# Designing a minibinder for a Cloacibacillus carrier domain-containing protein

Target: MDTKQFIEELAEILEADPTTLTLDSDFRESADYWSSLTGFSILIFMQDRCGVNVPVDDFLEMHTVGDLYKAASKEGE

Starting binder: SEEEARYLEGVLEEVAEKMPAVKKALNLAKSKGAATAETYKKFMKFAIMELEFIIETDEDEEIRKTAIKLKKMLEKALQ

Here is the predicted structure of the unmutated complex.
Amino acid sequence: MDTKQFIEELAEILEADPTTLTLDSDFRESADYWSSLTGFSILIFMQDRCGVNVPVDDFLEMHTVGDLYKAASKEGE
Amino acid sequence: SEEEARYLEGVLEEVAEKMPAVKKALNLAKSKGAATAETYKKFMKFAIMELEFIIETDEDEEIRKTAIKLKKMLEKALQ
Repeated sequence: MDTKQFIEELAEILEADPTTLTLDSDFRESADYWSSLTGFSILIFMQDRCGVNVPVDDFLEMHTVGDLYKAASKEGE
Repeated sequence: SEEEARYLEGVLEEVAEKMPAVKKALNLAKSKGAATAETYKKFMKFAIMELEFIIETDEDEEIRKTAIKLKKMLEKALQ
């Protein structure tokens, strides 16, 4: 349930089709156009919607939507 | 502090005049109520990474020169 909404909202940031995005998808490759500032927008989304602060260094090592979802769920909120 | 956040925001707004992606990200942070010094410092780190990519890869010398200037502005603000 939270997974579906997470994917839909993340897809909006990536300007990607949410129906093609899965937890195994690489989020940088799934983005219509990727820049480092897309990464910042993802971190703002995670702070605003998921209540988590992801350190920049941790983000740089993440690759899949599942990586982001795991981090978003780590604090439980 | 709010004084620090306002200073950092001003630096980011100047960079945003040259970079549409920075403008979009700055507006996002403001709309989400995340206009804090901590957020803006994180933002500047991402903006520096994008500018470094431009400096290393862009074929247009004038674009690279502008990116070098903007990167220096952000680095100074983070000191």

All structures and binding effects here are computed, not measured.

## Trial 1: K32D and F43H

How do K32D and F43H look for binding?

Prediction: Very poor, with no reliable pose. In the parent (the best design so far), binder K32 forms a salt bridge with target D48, while F43 rests against target L37 and F40. Aspartate could repel D48, and histidine may be too polar for that nonpolar patch. Either could be responsible, and both are dropped.

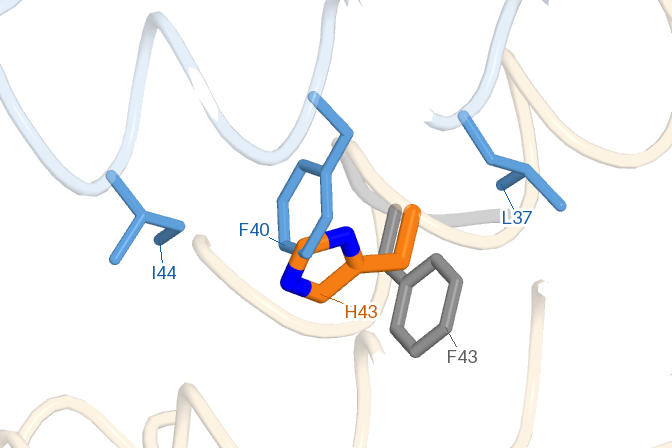
F43H overlaid on the parent's pose near target L37, F40 and I44, with the old side chain gray, the new orange and the target blue. Here and below, any dashes link polar atoms that lie close in one sampled model; a bond that most other predictions lack is treated as absent in the text.

## Trial 2: F43L

Evaluate F43L against the parent.

Prediction: It probably outperforms the parent by far. On binder helix 3, leucine keeps phenylalanine's contact with target F40 but gives up L37, and binder K42 now reaches F40 too. A smaller nonpolar side chain may let the helix settle more comfortably. F43L is carried forward.

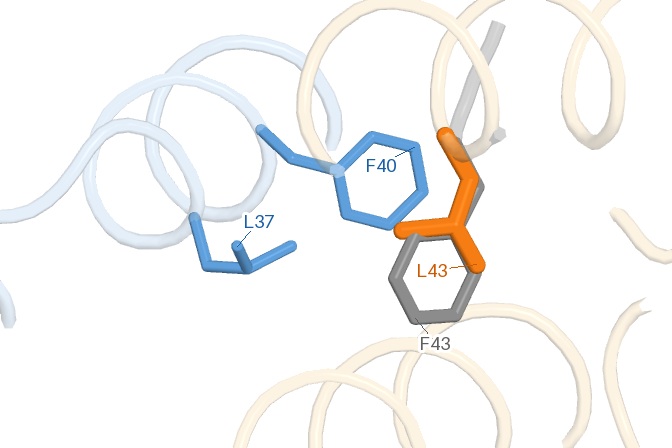
F43L beside target L37 and F40.

## Trial 3: A21I and E50S

What do A21I and E50S mean for target engagement?

Prediction: Probably much weaker engagement. On binder helix 2, isoleucine meets target L37 as alanine did. Binder E50 hydrogen-bonds to target S36 through backbone, whereas serine only grazes it. That loss may matter, but the edits are not separated. Neither is kept.

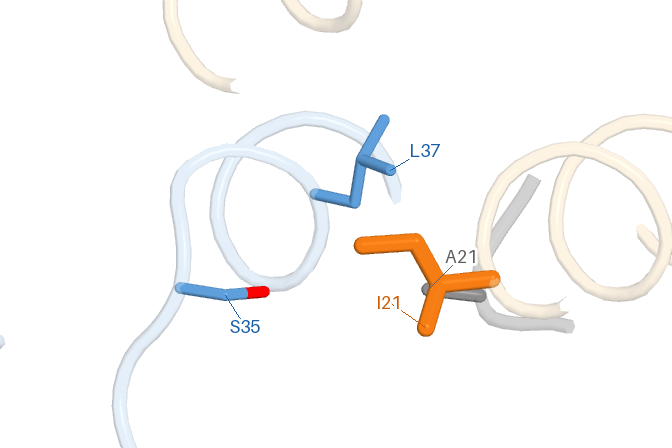
A21I near target S35 and L37.

## Trial 4: A47Y

True or false: A47Y weakens binding.

Prediction: True, it becomes far weaker. Alanine on binder helix 3 just brushes target L37, while tyrosine presses against S36. Binder E50 trades its backbone hydrogen bond to S36 for another, F46 stops packing there, and K42 leaves target F40. Despite some new contacts, the bulky ring seems to displace the helix. The parent stays.

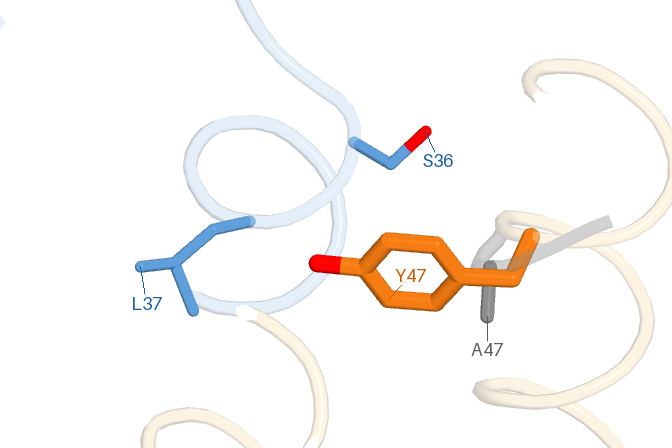
A47Y near target S36 and L37.

## Trial 5: K42G and F46V

Determine whether binding rises after K42G and F46V.

Prediction: No, it falls sharply, and no dependable pose emerges. Binder K42 lies against target F40 and V56 and hydrogen-bonds to N53 and the V54 backbone. Binder F46 nestles among target S36, G39, F40, L43, V56 and F59. Glycine has no side chain and valine is much shorter than phenylalanine, so either could undermine this region. Both are discarded.

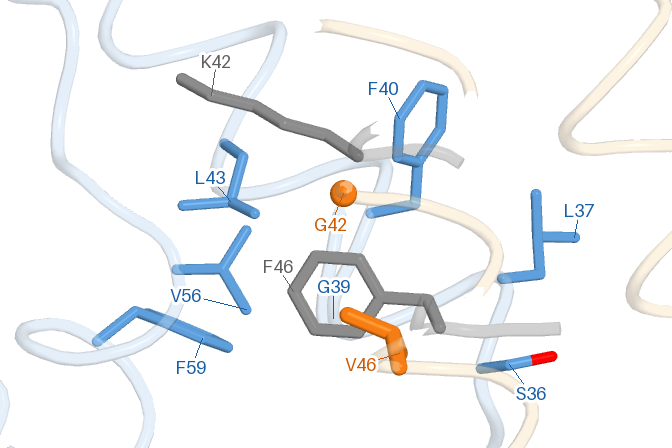
F46V and K42G with target S36, F40, L43, V56 and F59.

## Trial 6: E17K

Does E17K help or hurt?

Prediction: Neither. Glutamate and lysine both lack lasting target contact at this spot on binder helix 1, which probably explains why reversing the charge matters little. The parent stays.

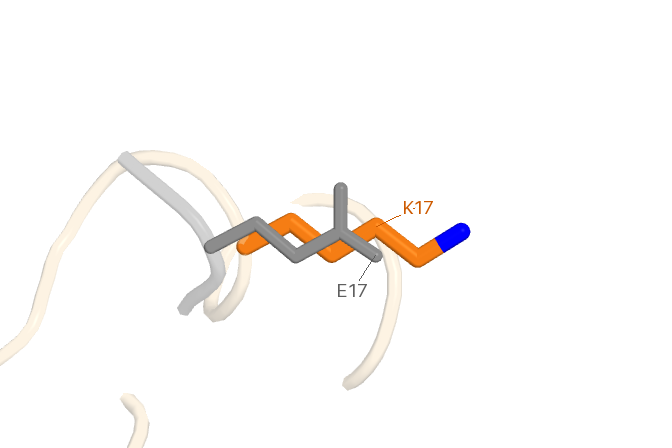
E17K, with no target residue close enough to show.

## Trial 7: K24R and A25S

How do K24R and A25S look for binding?

Prediction: Promising, as binding improves. Both sit on binder helix 2. Position 24 has no stable target contact before or after, and S25 lies against target F40 as alanine did. The contacts neither explain the gain nor single out an edit. Both are carried forward.

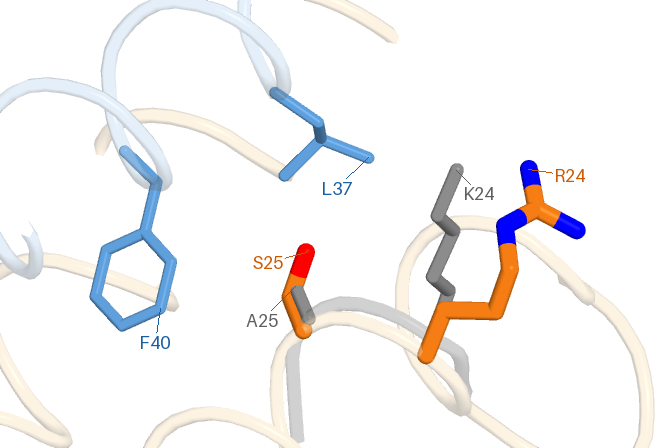
A25S and K24R with target L37 and F40.

## Trial 8: A34N

Evaluate A34N against the parent.

Prediction: It probably underperforms. Alanine in the binder's loop skims target I44 and Q47. Asparagine packs against I44 and hydrogen-bonds to Q47, while binder E38 gains a hydrogen bond to target N53. These additions do not explain the decline, though shielding a polar amide from water may cost more than it returns. A34N is dropped.

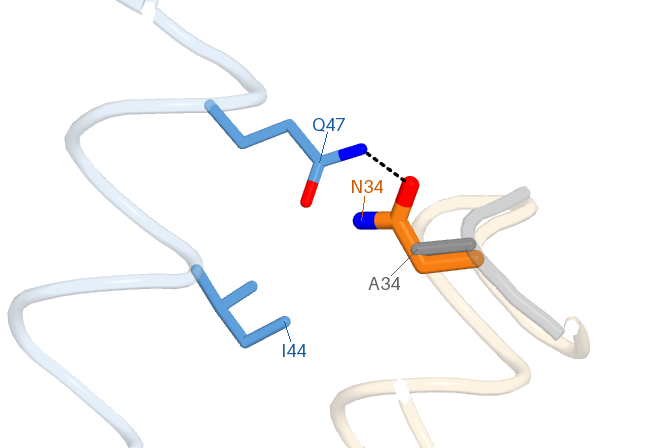
A34N beside target I44 and Q47.

## Trial 9: A21V

What does A21V mean for target engagement?

Prediction: Probably little change. Valine turns alanine's glancing touch on target L37 into real packing, and binder E50 also reaches L37. Extra contact here apparently adds little, so A21 stays.

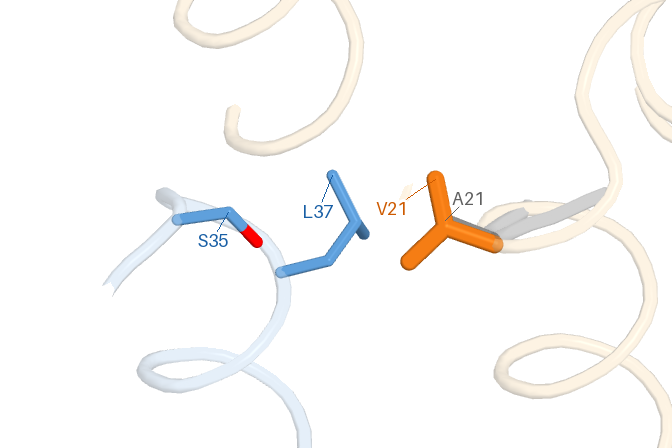
A21V near target S35 and L37.

## Trial 10: K42L

True or false: K42L weakens binding.

Prediction: True, it becomes weaker. Leucine keeps target F40 and reaches target L43, but loses V56 and the hydrogen bond to the V54 backbone. Binder A29 and K45 also lose their contacts with F40 and V56, respectively. Lysine seems suited to this position because it combines a nonpolar stem with a hydrogen-bonding tip. K42 stays.

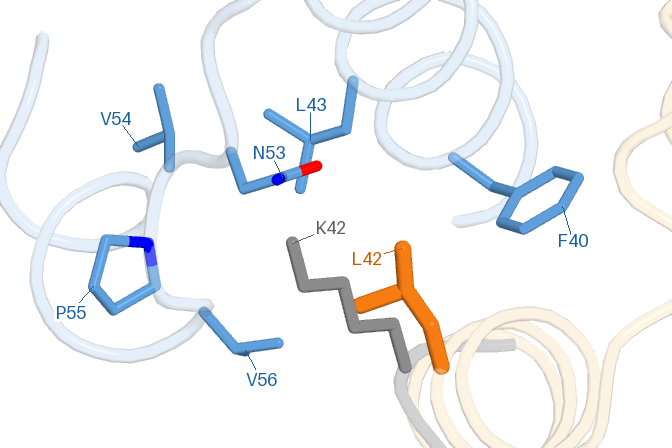
K42L among target F40, L43, V54 and V56.

## Trial 11: L43Y

Determine whether binding rises after L43Y.

Prediction: No, it falls steeply, leaving no trustworthy pose. Binder L43 packs against target F40. Tyrosine restores the ring removed in trial 2 and adds a hydroxyl, probably making it too large and polar for this spot. Leucine stays.

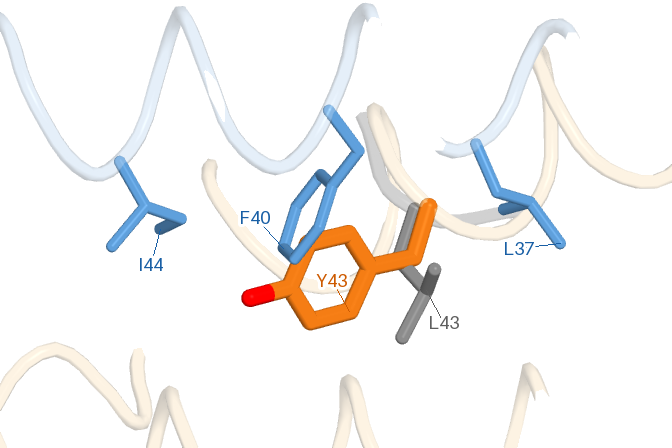
L43Y overlaid on the parent's pose near target L37, F40 and I44.

## Trial 12: S25D

Does S25D help or hurt?

Prediction: It hurts. Aspartate keeps serine's contact with target F40 and adds a hydrogen bond to S41. Other contacts appear too, but binder F46 and E50 lose their backbone hydrogen bonds to target S36. That loss, or a charge beside F40's nonpolar ring, may outweigh the gains. S25 stays.

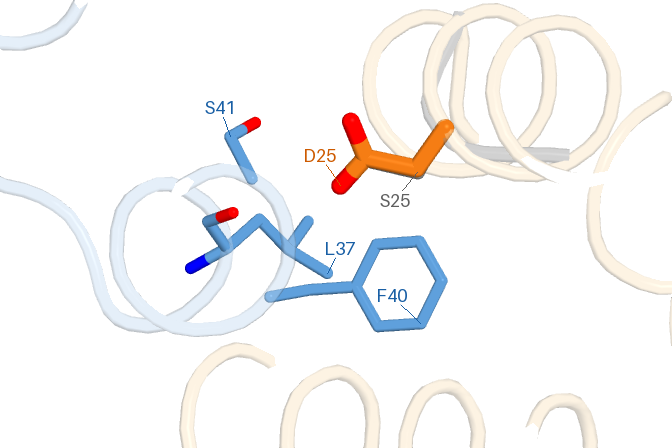
S25D near target L37, F40 and S41.

## Trial 13: E3P and A34F

How do E3P and A34F look for binding?

Prediction: Promising, with better binding. Position 3 on binder helix 1 makes no lasting target contact either way. In the loop, phenylalanine spreads across target I44, Q47 and D48, where alanine only skimmed I44 and Q47. Binder K32 leaves I44, and E38 hydrogen-bonds to target N53. The ring's broad nonpolar face is a plausible explanation, but neither edit is tested alone. Both are carried forward.

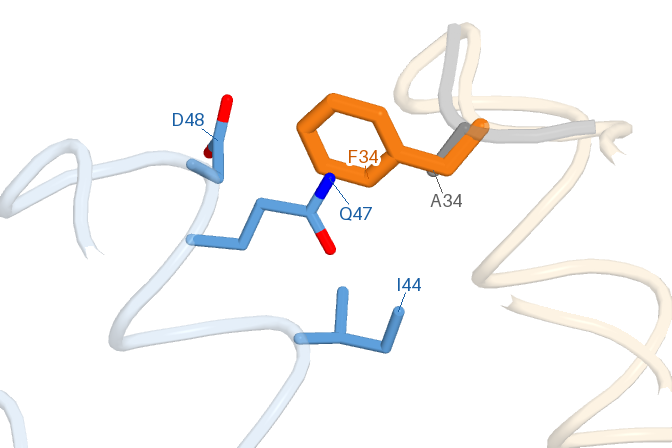
A34F beside target I44, Q47 and D48.

## Trial 14: L43S and F46Y

Evaluate L43S and F46Y against the parent.

Prediction: The pair probably underperforms by far, and its pose is uncertain. Serine removes the nonpolar bulk that binder L43 sets against target F40. Tyrosine brings a hydroxyl into the largely hydrophobic pocket around binder F46. Either could be disruptive, and neither is kept.

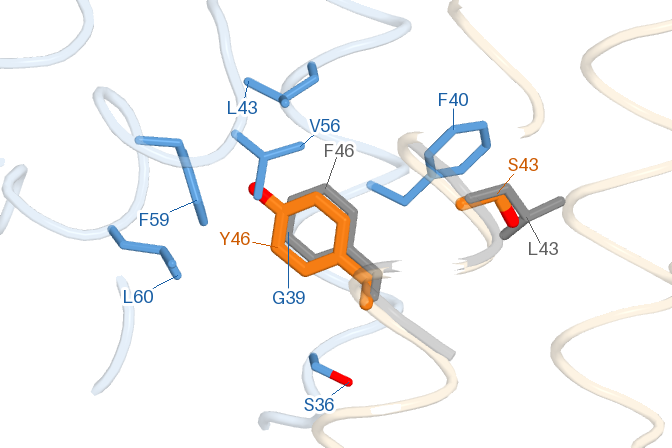
F46Y and L43S overlaid on the parent's pose with target F40, L43, V56 and F59.

## Trial 15: L28V and E50P

What do L28V and E50P mean for target engagement?

Prediction: Probably much weaker engagement. On binder helix 2, L28 covers target S41 and I44, while the shorter valine scarcely reaches I44. Proline loses E50's backbone hydrogen bond to target S36 and may distort binder helix 3. Either change could account for the drop, so the parent stays.

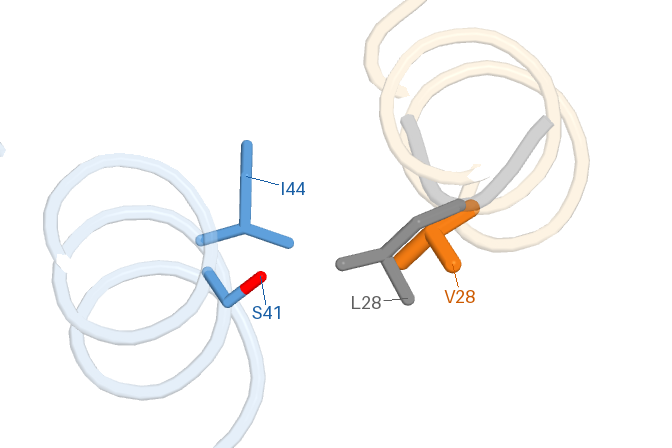
L28V near target S41 and I44.

## Trial 16: V22L

True or false: V22L weakens binding.

Prediction: False, binding barely shifts. On binder helix 2, both valine and leucine only graze target L37. Binder K32 regains target I44, while A21 loses L37 and K42 loses F40, with little apparent net effect. V22 stays.

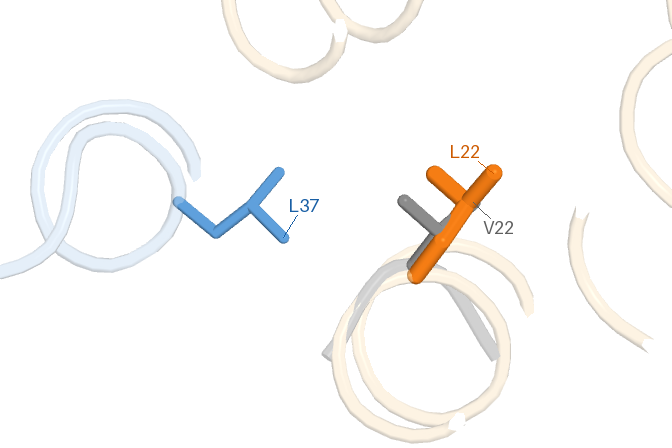
V22L near target L37.

## Trial 17: K32R

Determine whether binding rises after K32R.

Prediction: No, it stays about flat. On binder helix 2, arginine preserves lysine's salt bridge with target D48 and adds packing against I44. Either positive side chain seems to serve, and K32 stays.

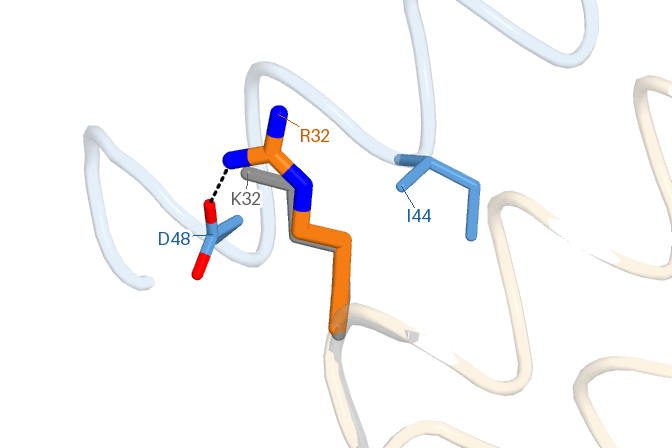
K32R beside target I44 and D48.

## The final design

The best design comes from trial 13 and carries E3P, K24R, A25S, A34F and F43L. It has a confidently modelled interface and is predicted to bind far better than the starting binder.

Final binder: SEPEARYLEGVLEEVAEKMPAVKRSLNLAKSKGFATAETYKKLMKFAIMELEFIIETDEDEEIRKTAIKLKKMLEKALQ

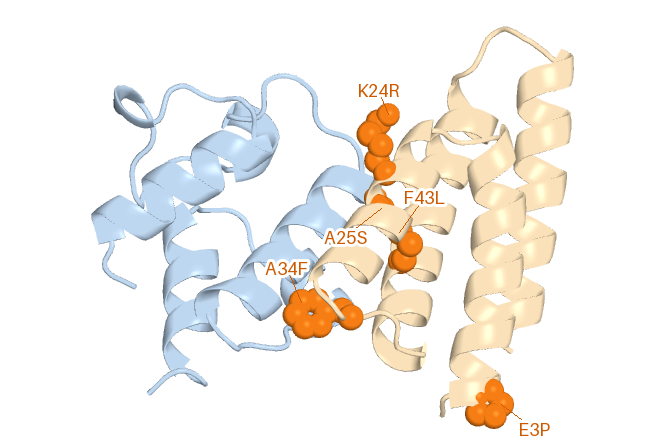
The final complex, with the target pale blue, the binder pale orange and the changed side chains as orange spheres.

## What this target wants

The predictions favor nonpolar packing around target F40, with polar contacts at the edges. Binder F46 fills the neighboring pocket, though it is only ever changed alongside another residue. Binder position 43 does best with leucine, position 25 suits a small uncharged side chain, and position 42 prefers lysine, which both packs and hydrogen-bonds.

Around target I44, Q47 and D48, the favored binder has leucine at 28, lysine or arginine at 32, and phenylalanine at 34, although the evidence for L28 and F34 comes from paired edits. At the other end, every modelled pose that loses binder E50's backbone hydrogen bond to target S36 fares worse.

The predictions argue against tyrosine at binder position 43 or 47, aspartate at 25, asparagine at 34 and leucine at 42. Added contacts alone are a poor guide, since several variants gain them while predicted binding stays flat or falls.